# Fitting an antibody to the charged face of a UPF0235 protein

The surface this antibody covers is a patchwork of exposed loops, strands carrying arginine and glutamate, and a helical flank where small alanines sit among charged side chains. It belongs to the UPF0235 protein KBB96_19060 from Verrucomicrobiae. Every structure and binding verdict here comes from computation, not from experiment.

Target sequence: MKLVVLAVPNASRSEISGWEDDPRAGRVLRVRIAAPPVEGKANAALRDFLAKSLGLSKAAVVLEKGDGSRVKTFRIPDGTALP

Starting antibody Fv: VH: QVQLQQSGSEMARPGASVKLPCKASGDFSGGYNIHWVKQRHGHGPEWIGNINRYYGWENYAEKFKNKVTLTVDRSSRTVYMHLSRLTSEDSAVYYCTRFYSIPISDYWGQGTSLTVSS VL: DILMTQTPLSLPVSLGDQASISCRSSQNLQDDGGDNYLEWYLQRPGQSPKLLIYKASNRASGVPDRFSGSGSGTDFTLKISRVEAEDLGIYYCFQDFTRYATFGGGTKLEIK

The two are predicted to dock like this:
Amino acid sequence: MKLVVLAVPNASRSEISGWEDDPRAGRVLRVRIAAPPVEGKANAALRDFLAKSLGLSKAAVVLEKGDGSRVKTFRIPDGTALP
Amino acid sequence: QVQLQQSGSEMARPGASVKLPCKASGDFSGGYNIHWVKQRHGHGPEWIGNINRYYGWENYAEKFKNKVTLTVDRSSRTVYMHLSRLTSEDSAVYYCTRFYSIPISDYWGQGTSLTVSS
Amino acid sequence: DILMTQTPLSLPVSLGDQASISCRSSQNLQDDGGDNYLEWYLQRPGQSPKLLIYKASNRASGVPDRFSGSGSGTDFTLKISRVEAEDLGIYYCFQDFTRYATFGGGTKLEIK
Repeated sequence: MKLVVLAVPNASRSEISGWEDDPRAGRVLRVRIAAPPVEGKANAALRDFLAKSLGLSKAAVVLEKGDGSRVKTFRIPDGTALP
Repeated sequence: QVQLQQSGSEMARPGASVKLPCKASGDFSGGYNIHWVKQRHGHGPEWIGNINRYYGWENYAEKFKNKVTLTVDRSSRTVYMHLSRLTSEDSAVYYCTRFYSIPISDYWGQGTSLTVSS
Repeated sequence: DILMTQTPLSLPVSLGDQASISCRSSQNLQDDGGDNYLEWYLQRPGQSPKLLIYKASNRASGVPDRFSGSGSGTDFTLKISRVEAEDLGIYYCFQDFTRYATFGGGTKLEIK
């Protein structure tokens, strides 16, 4: 299944802020990430945080789209419970 | 649950350096940042900075960037705060903390009381 | 640095009174998603600070419903509807809008 995330780096702590509607991407999960605003660092921290938050292995959380953008699409196992 | 262990008290002389440990145990969901807070007797807390105990990324308040260095030893799960060029102004309780995350709870070490005196 | 200004510095009350504490930030703490990165902490004598309110208005786990937070942007308020003895101590507001954080100067809640 796909999970569309709005990533907000440069935070003091990581947290799932909630669902919202993005004008272009539709329903997105806003995720605040305690990572520098540097693409590779933010992506690594985001994947790790999502895996931990969803009870998944890191390998089960795959970034498919949005390298270089705030809106990111992950592939995760079907039936994963979402917040 | 998260636990943060600190030493109870430390003593140092003016001009010396000290290294304060914060040993973390338990599940660190919420992004792995450990924050440090200074509180002088009779004063409010001051945020010193933080370190990501996984990636080692550091952030410092401007007031502390030339006084404090944070490091992490991942093998011992311990974060260290290094204070340099100590003066009596550095005498305080120093807390390490994980601010709230999921679940919505904060966790604080018991604090280290640092005394700098000649 | 984002400055956090609390008023009053001291708030004498009788048990059962309502109490109100104000916090003002030097910068807007509301992000483009509508969240306000403002927290309230209570520090009882001899203890570390403990979280009461996060994102301006949400109670942390185990915090009684007599505590409520309100406000947005730069102006925030903590209210205690009926002060109990366990509520005495120093209240701090706190911001972490970015990776840098600051505490307010504190408000001491004490018995008249």

Numbering runs sequentially along each chain. Antibody residues are marked heavy-chain or light-chain, and all others belong to the target. Each mutant is built on and compared with the reference, the best design so far.

## The loops around Ser12 and Ala34

The first mutant is heavy-chain Asn33→Pro + light-chain Phe97→Leu. The asparagine hydrogen-bonds to the backbone of Ser12, and the phenylalanine bonds to Arg32 through its own backbone. The pair is favored by the calculation and becomes the reference. Proline gives up the hydrogen bond and rests against Ala34, while leucine keeps the link to Arg32. A compact nonpolar ring may suit the alanine, but neither substitution can be credited separately.

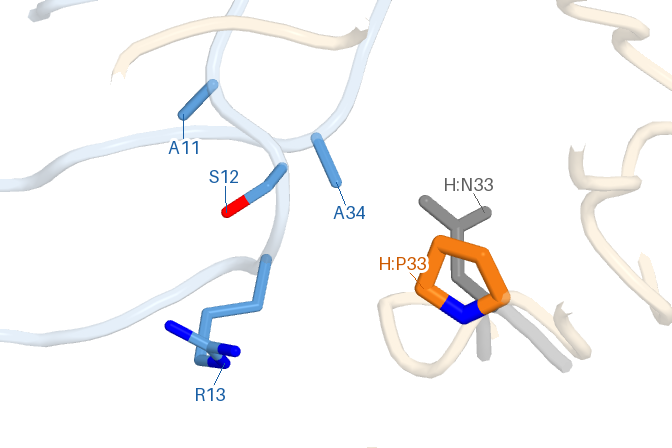
Heavy-chain Asn33→Pro near Ser12 and Ala34, with the old side chain in gray, the new one in orange and target residues in blue. In every panel, a dashed line is a polar contact in that particular model; the description keeps to bonds found in a majority of the models.

Heavy-chain Asn52→Asp alters a residue that only grazes Ala34. This mutant is predicted to bind more tightly and takes over as the reference. The aspartate is just as marginal a contact, but heavy-chain Tyr54 gains a hydrogen bond to Lys58, while light-chain Asp96 loses one to Ser12. The benefit may be indirect, perhaps from added negative charge facing a basic surface.

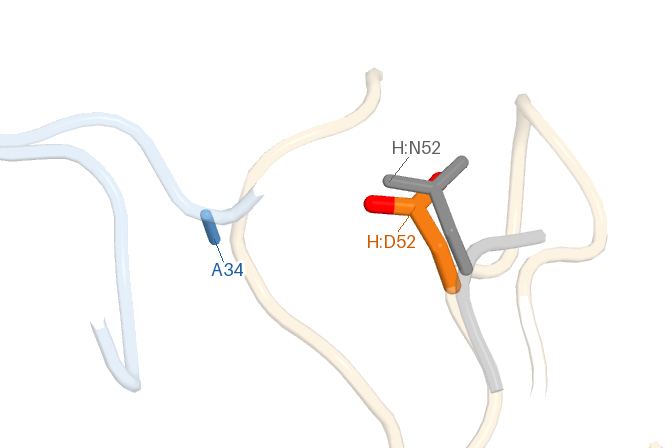
Heavy-chain Asn52→Asp beside Ala34.

## The helical flank

Heavy-chain Tyr55→Asn replaces a ring that lies on Ala45 and hydrogen-bonds to Asp48. The mutant comes out far behind in the prediction. Asparagine finds no lasting contact, probably because it is too short to cover the alanine or reach the aspartate.

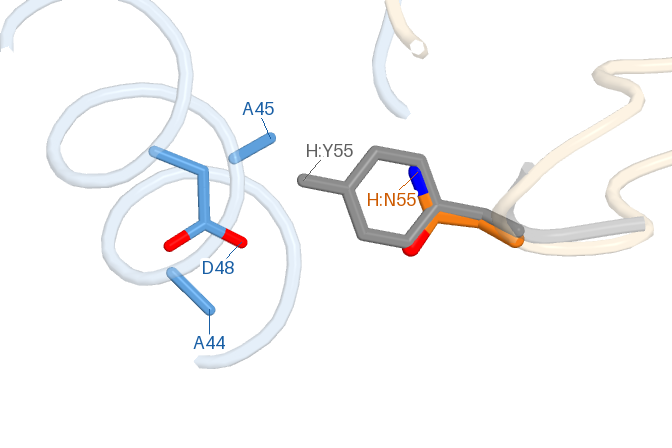
Heavy-chain Tyr55→Asn facing Ala44, Ala45 and Asp48.

## Arg30, Arg32 and their surroundings

Light-chain Asp31→Glu lengthens a side chain that forms salt bridges with Arg30 and Arg32. Predicted binding is essentially unchanged, so the aspartate stays. Glutamate keeps both bridges and adds packing against Arg32, suggesting that either length can deliver the charge.

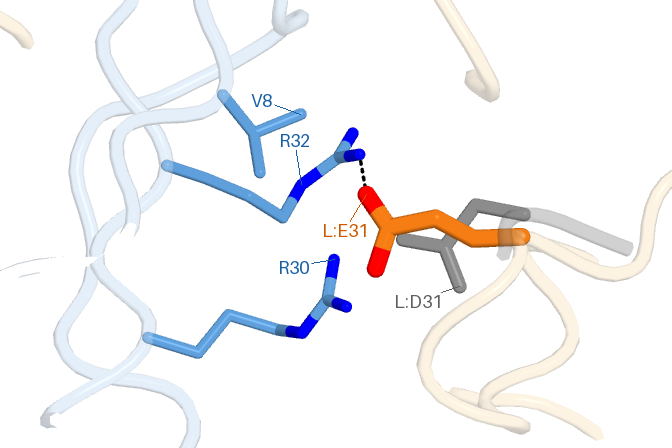
Light-chain Asp31→Glu among Val8, Arg30 and Arg32.

In heavy-chain Asp27→Phe + light-chain Tyr37→Phe, the aspartate starts out paired with Lys52, while the tyrosine leans on Arg32 and hydrogen-bonds to it and Glu15. The calculation rates the mutant level with the reference, which stands. Heavy-chain Phe27 has no stable partner, and light-chain Phe37 keeps only the packing. The lost polar contacts may be worth little, since water competes for such groups.

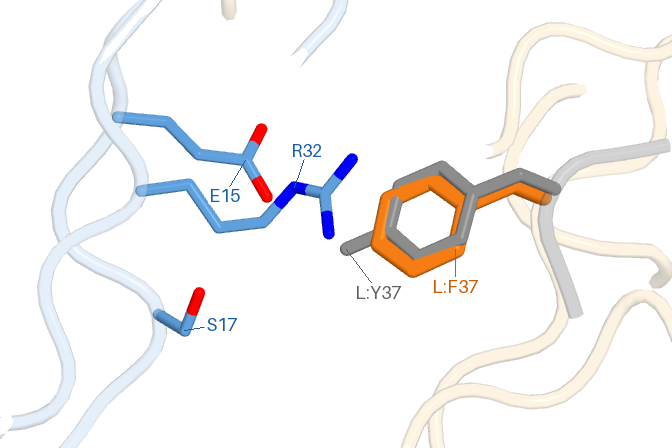
Light-chain Tyr37→Phe near Glu15, Ser17 and Arg32.

Light-chain Asp32→Glu changes the residue bridging Arg30 and Arg70. The prediction hardly moves, and the substitution is not kept. Glutamate holds only Arg70, so the bridge to Arg30 appears dispensable, perhaps because light-chain Asp31 also serves that arginine.

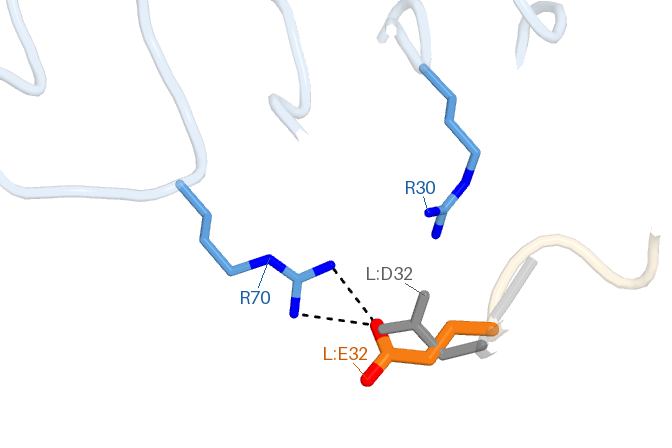
Light-chain Asp32→Glu with Arg30 and Arg70.

Light-chain Asp32→Tyr + Asp96→Glu pairs that position with an aspartate that contacts Ser12 and forms a salt bridge with Arg13. The result is a computed tie, leaving the reference in place. Tyrosine trades the salt bridges for packing on Leu6, Val8 and Arg30, while glutamate keeps Arg13 and hydrogen-bonds to Ser12. Nonpolar contact may be making up for the lost charge pairing.

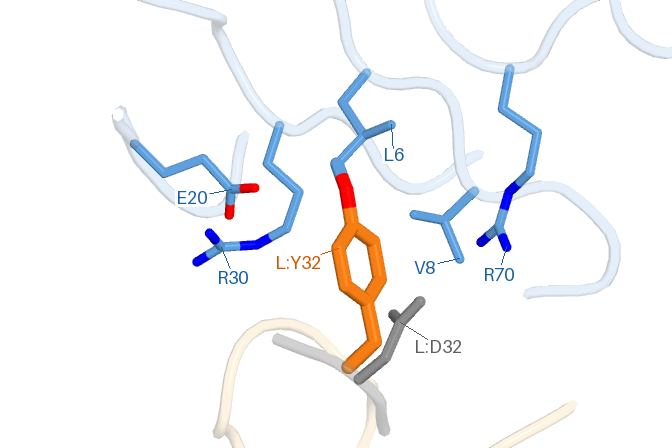
Light-chain Asp32→Tyr near Leu6, Val8, Glu20, Arg30 and Arg70.

## Ser14, Lys52 and the backbone contacts

Heavy-chain Asp27→Ser + Pro33→Phe removes the salt-bridge partner of Lys52 and a proline that now just brushes Ser12 and Ala34. The combination is disfavored by the calculation. Serine makes no stable contact, phenylalanine presses on Ala34, and heavy-chain Gly31 loses its backbone hydrogen bond to Ser14. The larger ring may displace the loop, though the two effects cannot be separated.

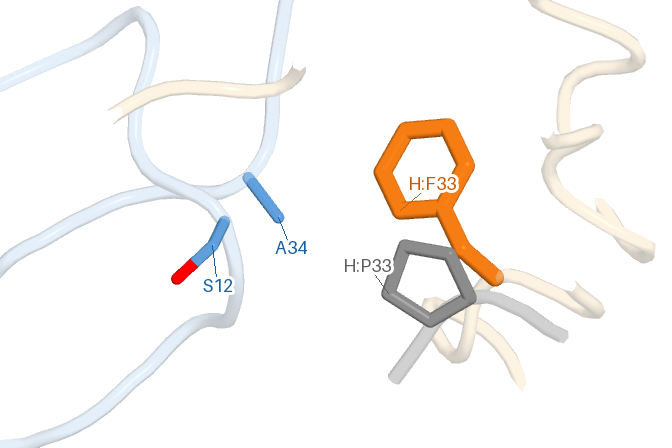
Heavy-chain Pro33→Phe beside Ser12 and Ala34.

Light-chain Leu97→Glu puts a charge on a residue whose backbone bonds to Arg32. Predicted binding is weaker. The backbone bond survives, but no salt bridge forms, and light-chain Tyr37 loses its hydrogen bond to Glu15. An acid near an arginine evidently need not pair with it.

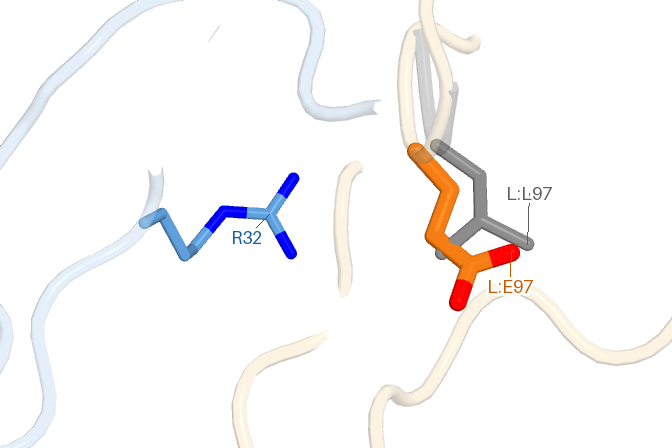
Light-chain Leu97→Glu next to Arg32.

Heavy-chain Gly31→Arg adds a long side chain where glycine bonds backbone to backbone with Ser14. This mutant comes out behind in the prediction. Arginine packs on Phe49 and Lys52, but the Ser14 bond disappears, as do the contacts of heavy-chain Asp27 and Ser29 with Lys52. Bulk probably disturbs the loop, and placing a positive charge beside the lysine may add to the cost.

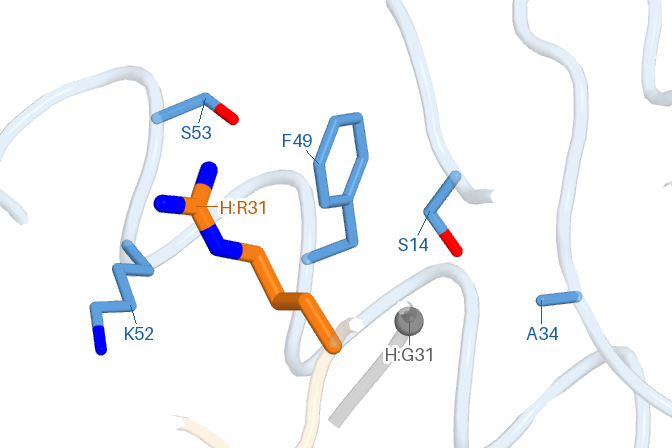
Heavy-chain Gly31→Arg near Ser14, Phe49 and Lys52.

Heavy-chain Ser29→Trp + Gly31→Tyr enlarges both that glycine and a serine resting on Lys52. The mutant is predicted to bind more weakly. Tryptophan finds no steady partner, while tyrosine packs on Asp48, Phe49 and Lys52 and bonds to the Asp48 backbone. The Ser14 bond is again missing, which suggests that a close backbone approach matters more than extra side-chain contact.

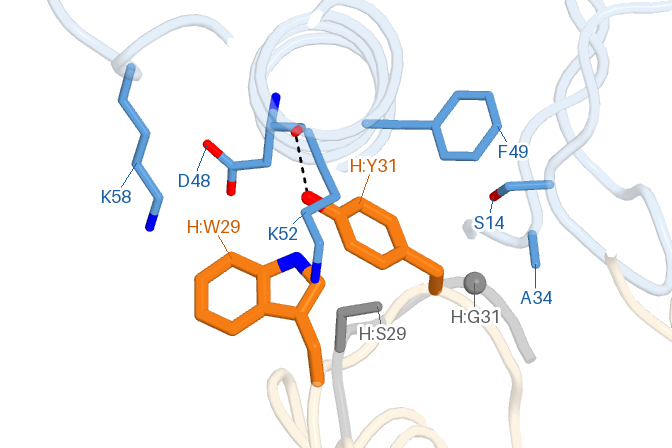
Heavy-chain Ser29→Trp + Gly31→Tyr around Ser14, Asp48, Phe49 and Lys52.

Heavy-chain Pro33→Ser tests the proline alone, with its light touch on Ser12 and Ala34. The calculation disfavors the change. Serine has no lasting contact, and the neighboring heavy-chain residues release Ser14 and Lys52. Since the Ser14 bond also fails with phenylalanine here, proline's likely role is to shape the loop.

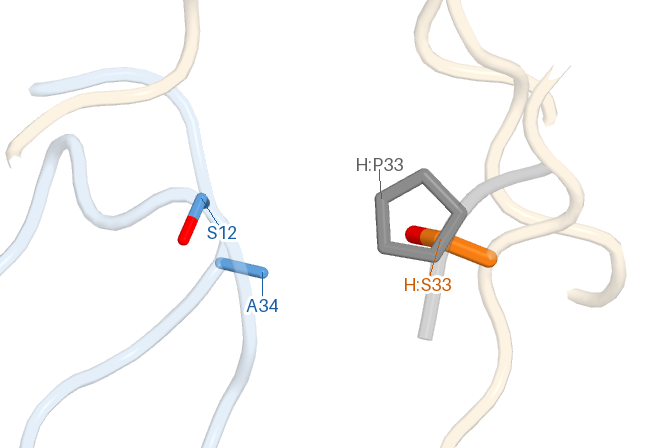
Heavy-chain Pro33→Ser beside Ser12 and Ala34.

## Around Arg13

Heavy-chain Tyr100→Asn removes a ring that packs on Arg13, which the residue also hydrogen-bonds through both side chain and backbone. The prediction is about even, and tyrosine is retained. Asparagine keeps the backbone bond, while heavy-chain Tyr32 and Phe99 now pack on the arginine, plausibly covering for the missing ring.

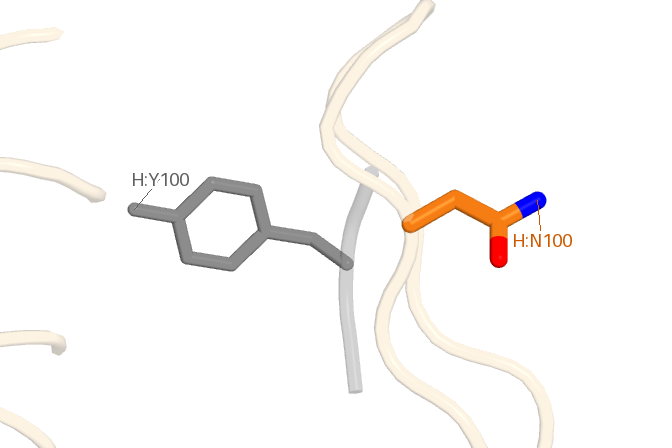
Heavy-chain Tyr100→Asn, with the old binder laid onto the new pose and no target residue close enough to draw.

## The light chain against the strands

Light-chain Gly33→Val + Lys55→Arg changes a glycine that skims Arg30 and a lysine paired with Glu15. The mutant is strongly disfavored by the calculation. Valine packs on Arg30 and arginine keeps the salt bridge, but the heavy chain's contacts rearrange. Heavy-chain Ser29 leaves Lys52, Tyr54 leaves Lys58, and Gly31 bonds differently to Ser14, while Tyr32 and His35 pick up contacts. The whole antibody may have shifted on the target.

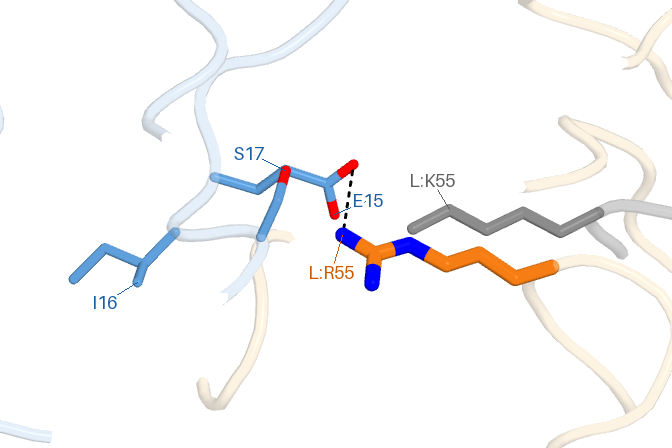
Light-chain Lys55→Arg near Glu15, Ile16 and Ser17.

With heavy-chain Ser29→Met + light-chain Leu97→Gly, the residues replaced are the serine on Lys52 and the leucine whose backbone holds Arg32. Binding is predicted to weaken. Both contacts persist, so they do not explain the decline, although glycine could loosen its loop.

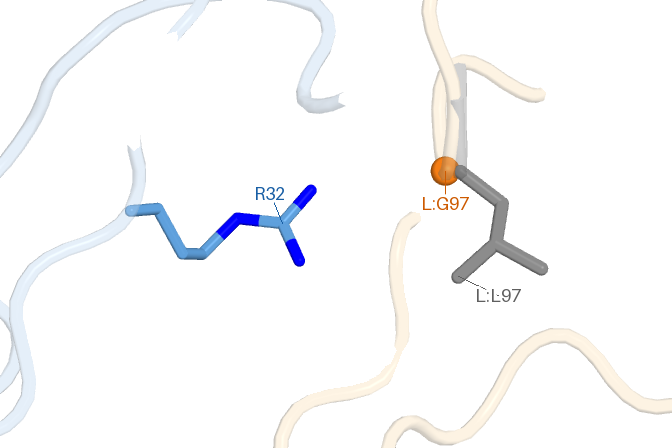
Light-chain Leu97→Gly next to Arg32.

Light-chain Gly33→Gln + Leu97→Tyr adds bulk at the glycine near Arg30 and the leucine bonded to Arg32. The pair falls behind in the prediction. Glutamine packs on Glu20 and Arg30, and tyrosine preserves the backbone bond. The heavy-chain contacts rearrange as they do in the valine mutant, pointing to the lost glycine as the shared cause.

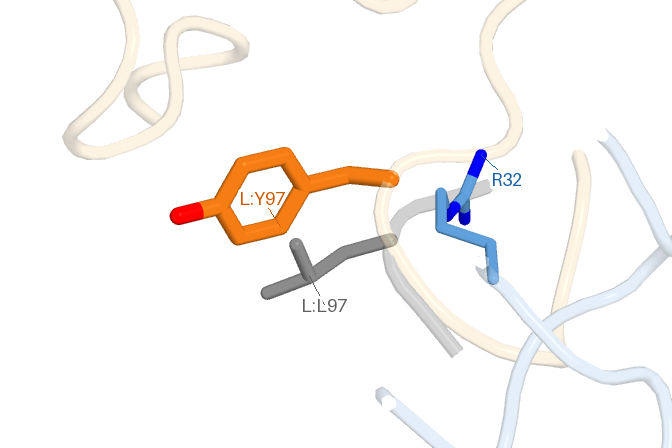
Light-chain Leu97→Tyr next to Arg32.

Light-chain Gly33→Gln alone isolates the glycine at the edge of Arg30. It is predicted to bind more weakly than the reference. Glutamine packs on Arg30, and the same heavy-chain rearrangement appears. This substitution is enough to produce it, probably because a side chain here nudges the antibody into a different seating.

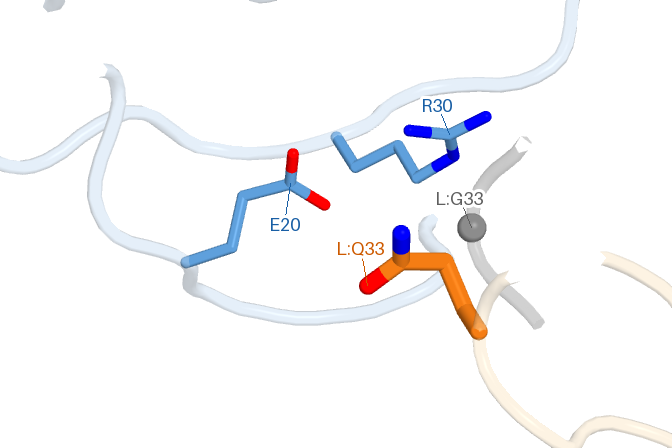
Light-chain Gly33→Gln near Glu20 and Arg30.

## What this surface asks of a binder

The best design carries heavy-chain Asn33→Pro + Asn52→Asp + light-chain Phe97→Leu. It comes out far ahead of the start in the prediction, with a confidently modelled interface.

Final antibody Fv: VH: QVQLQQSGSEMARPGASVKLPCKASGDFSGGYPIHWVKQRHGHGPEWIGNIDRYYGWENYAEKFKNKVTLTVDRSSRTVYMHLSRLTSEDSAVYYCTRFYSIPISDYWGQGTSLTVSS VL: DILMTQTPLSLPVSLGDQASISCRSSQNLQDDGGDNYLEWYLQRPGQSPKLLIYKASNRASGVPDRFSGSGSGTDFTLKISRVEAEDLGIYYCFQDLTRYATFGGGTKLEIK

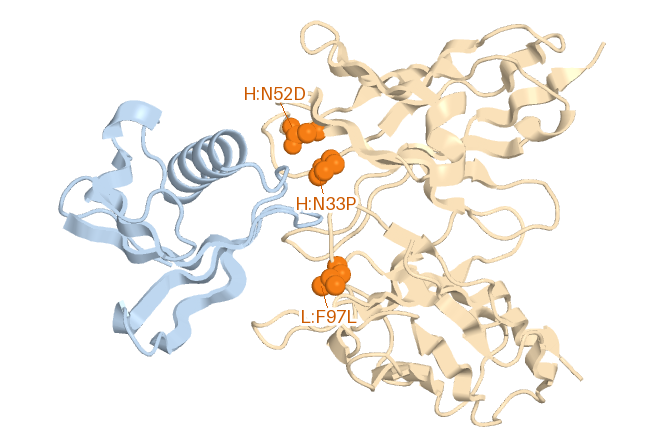
The final complex, with the target in pale blue, the antibody in pale orange and side chains that differ from the start as orange spheres.

On the helical flank, the predictions favor heavy-chain Tyr55, whose ring covers Ala45 and whose hydroxyl reaches Asp48. Heavy-chain Trp57 packs alongside on Ala35, Pro36, Lys41 and Ala45, and light-chain Arg99 holds Asn10, though neither is varied here.

The calculation also favors aspartate at heavy-chain 52, proline at heavy-chain 33 and leucine at light-chain 97, although their side chains make little direct contact. Acids at light-chain 31 and 96 complement the target's arginines, and glutamate appears acceptable at both. There is further latitude at light-chain 32 and heavy-chain 100.

What the predictions discourage is shortening heavy-chain Tyr55, placing positive charge beside Lys52, and giving bulky side chains to the glycines at heavy-chain 31 and light-chain 33. Those additions make new local contacts but disturb others, and this surface seems to reward loops that sit close and keep their shape.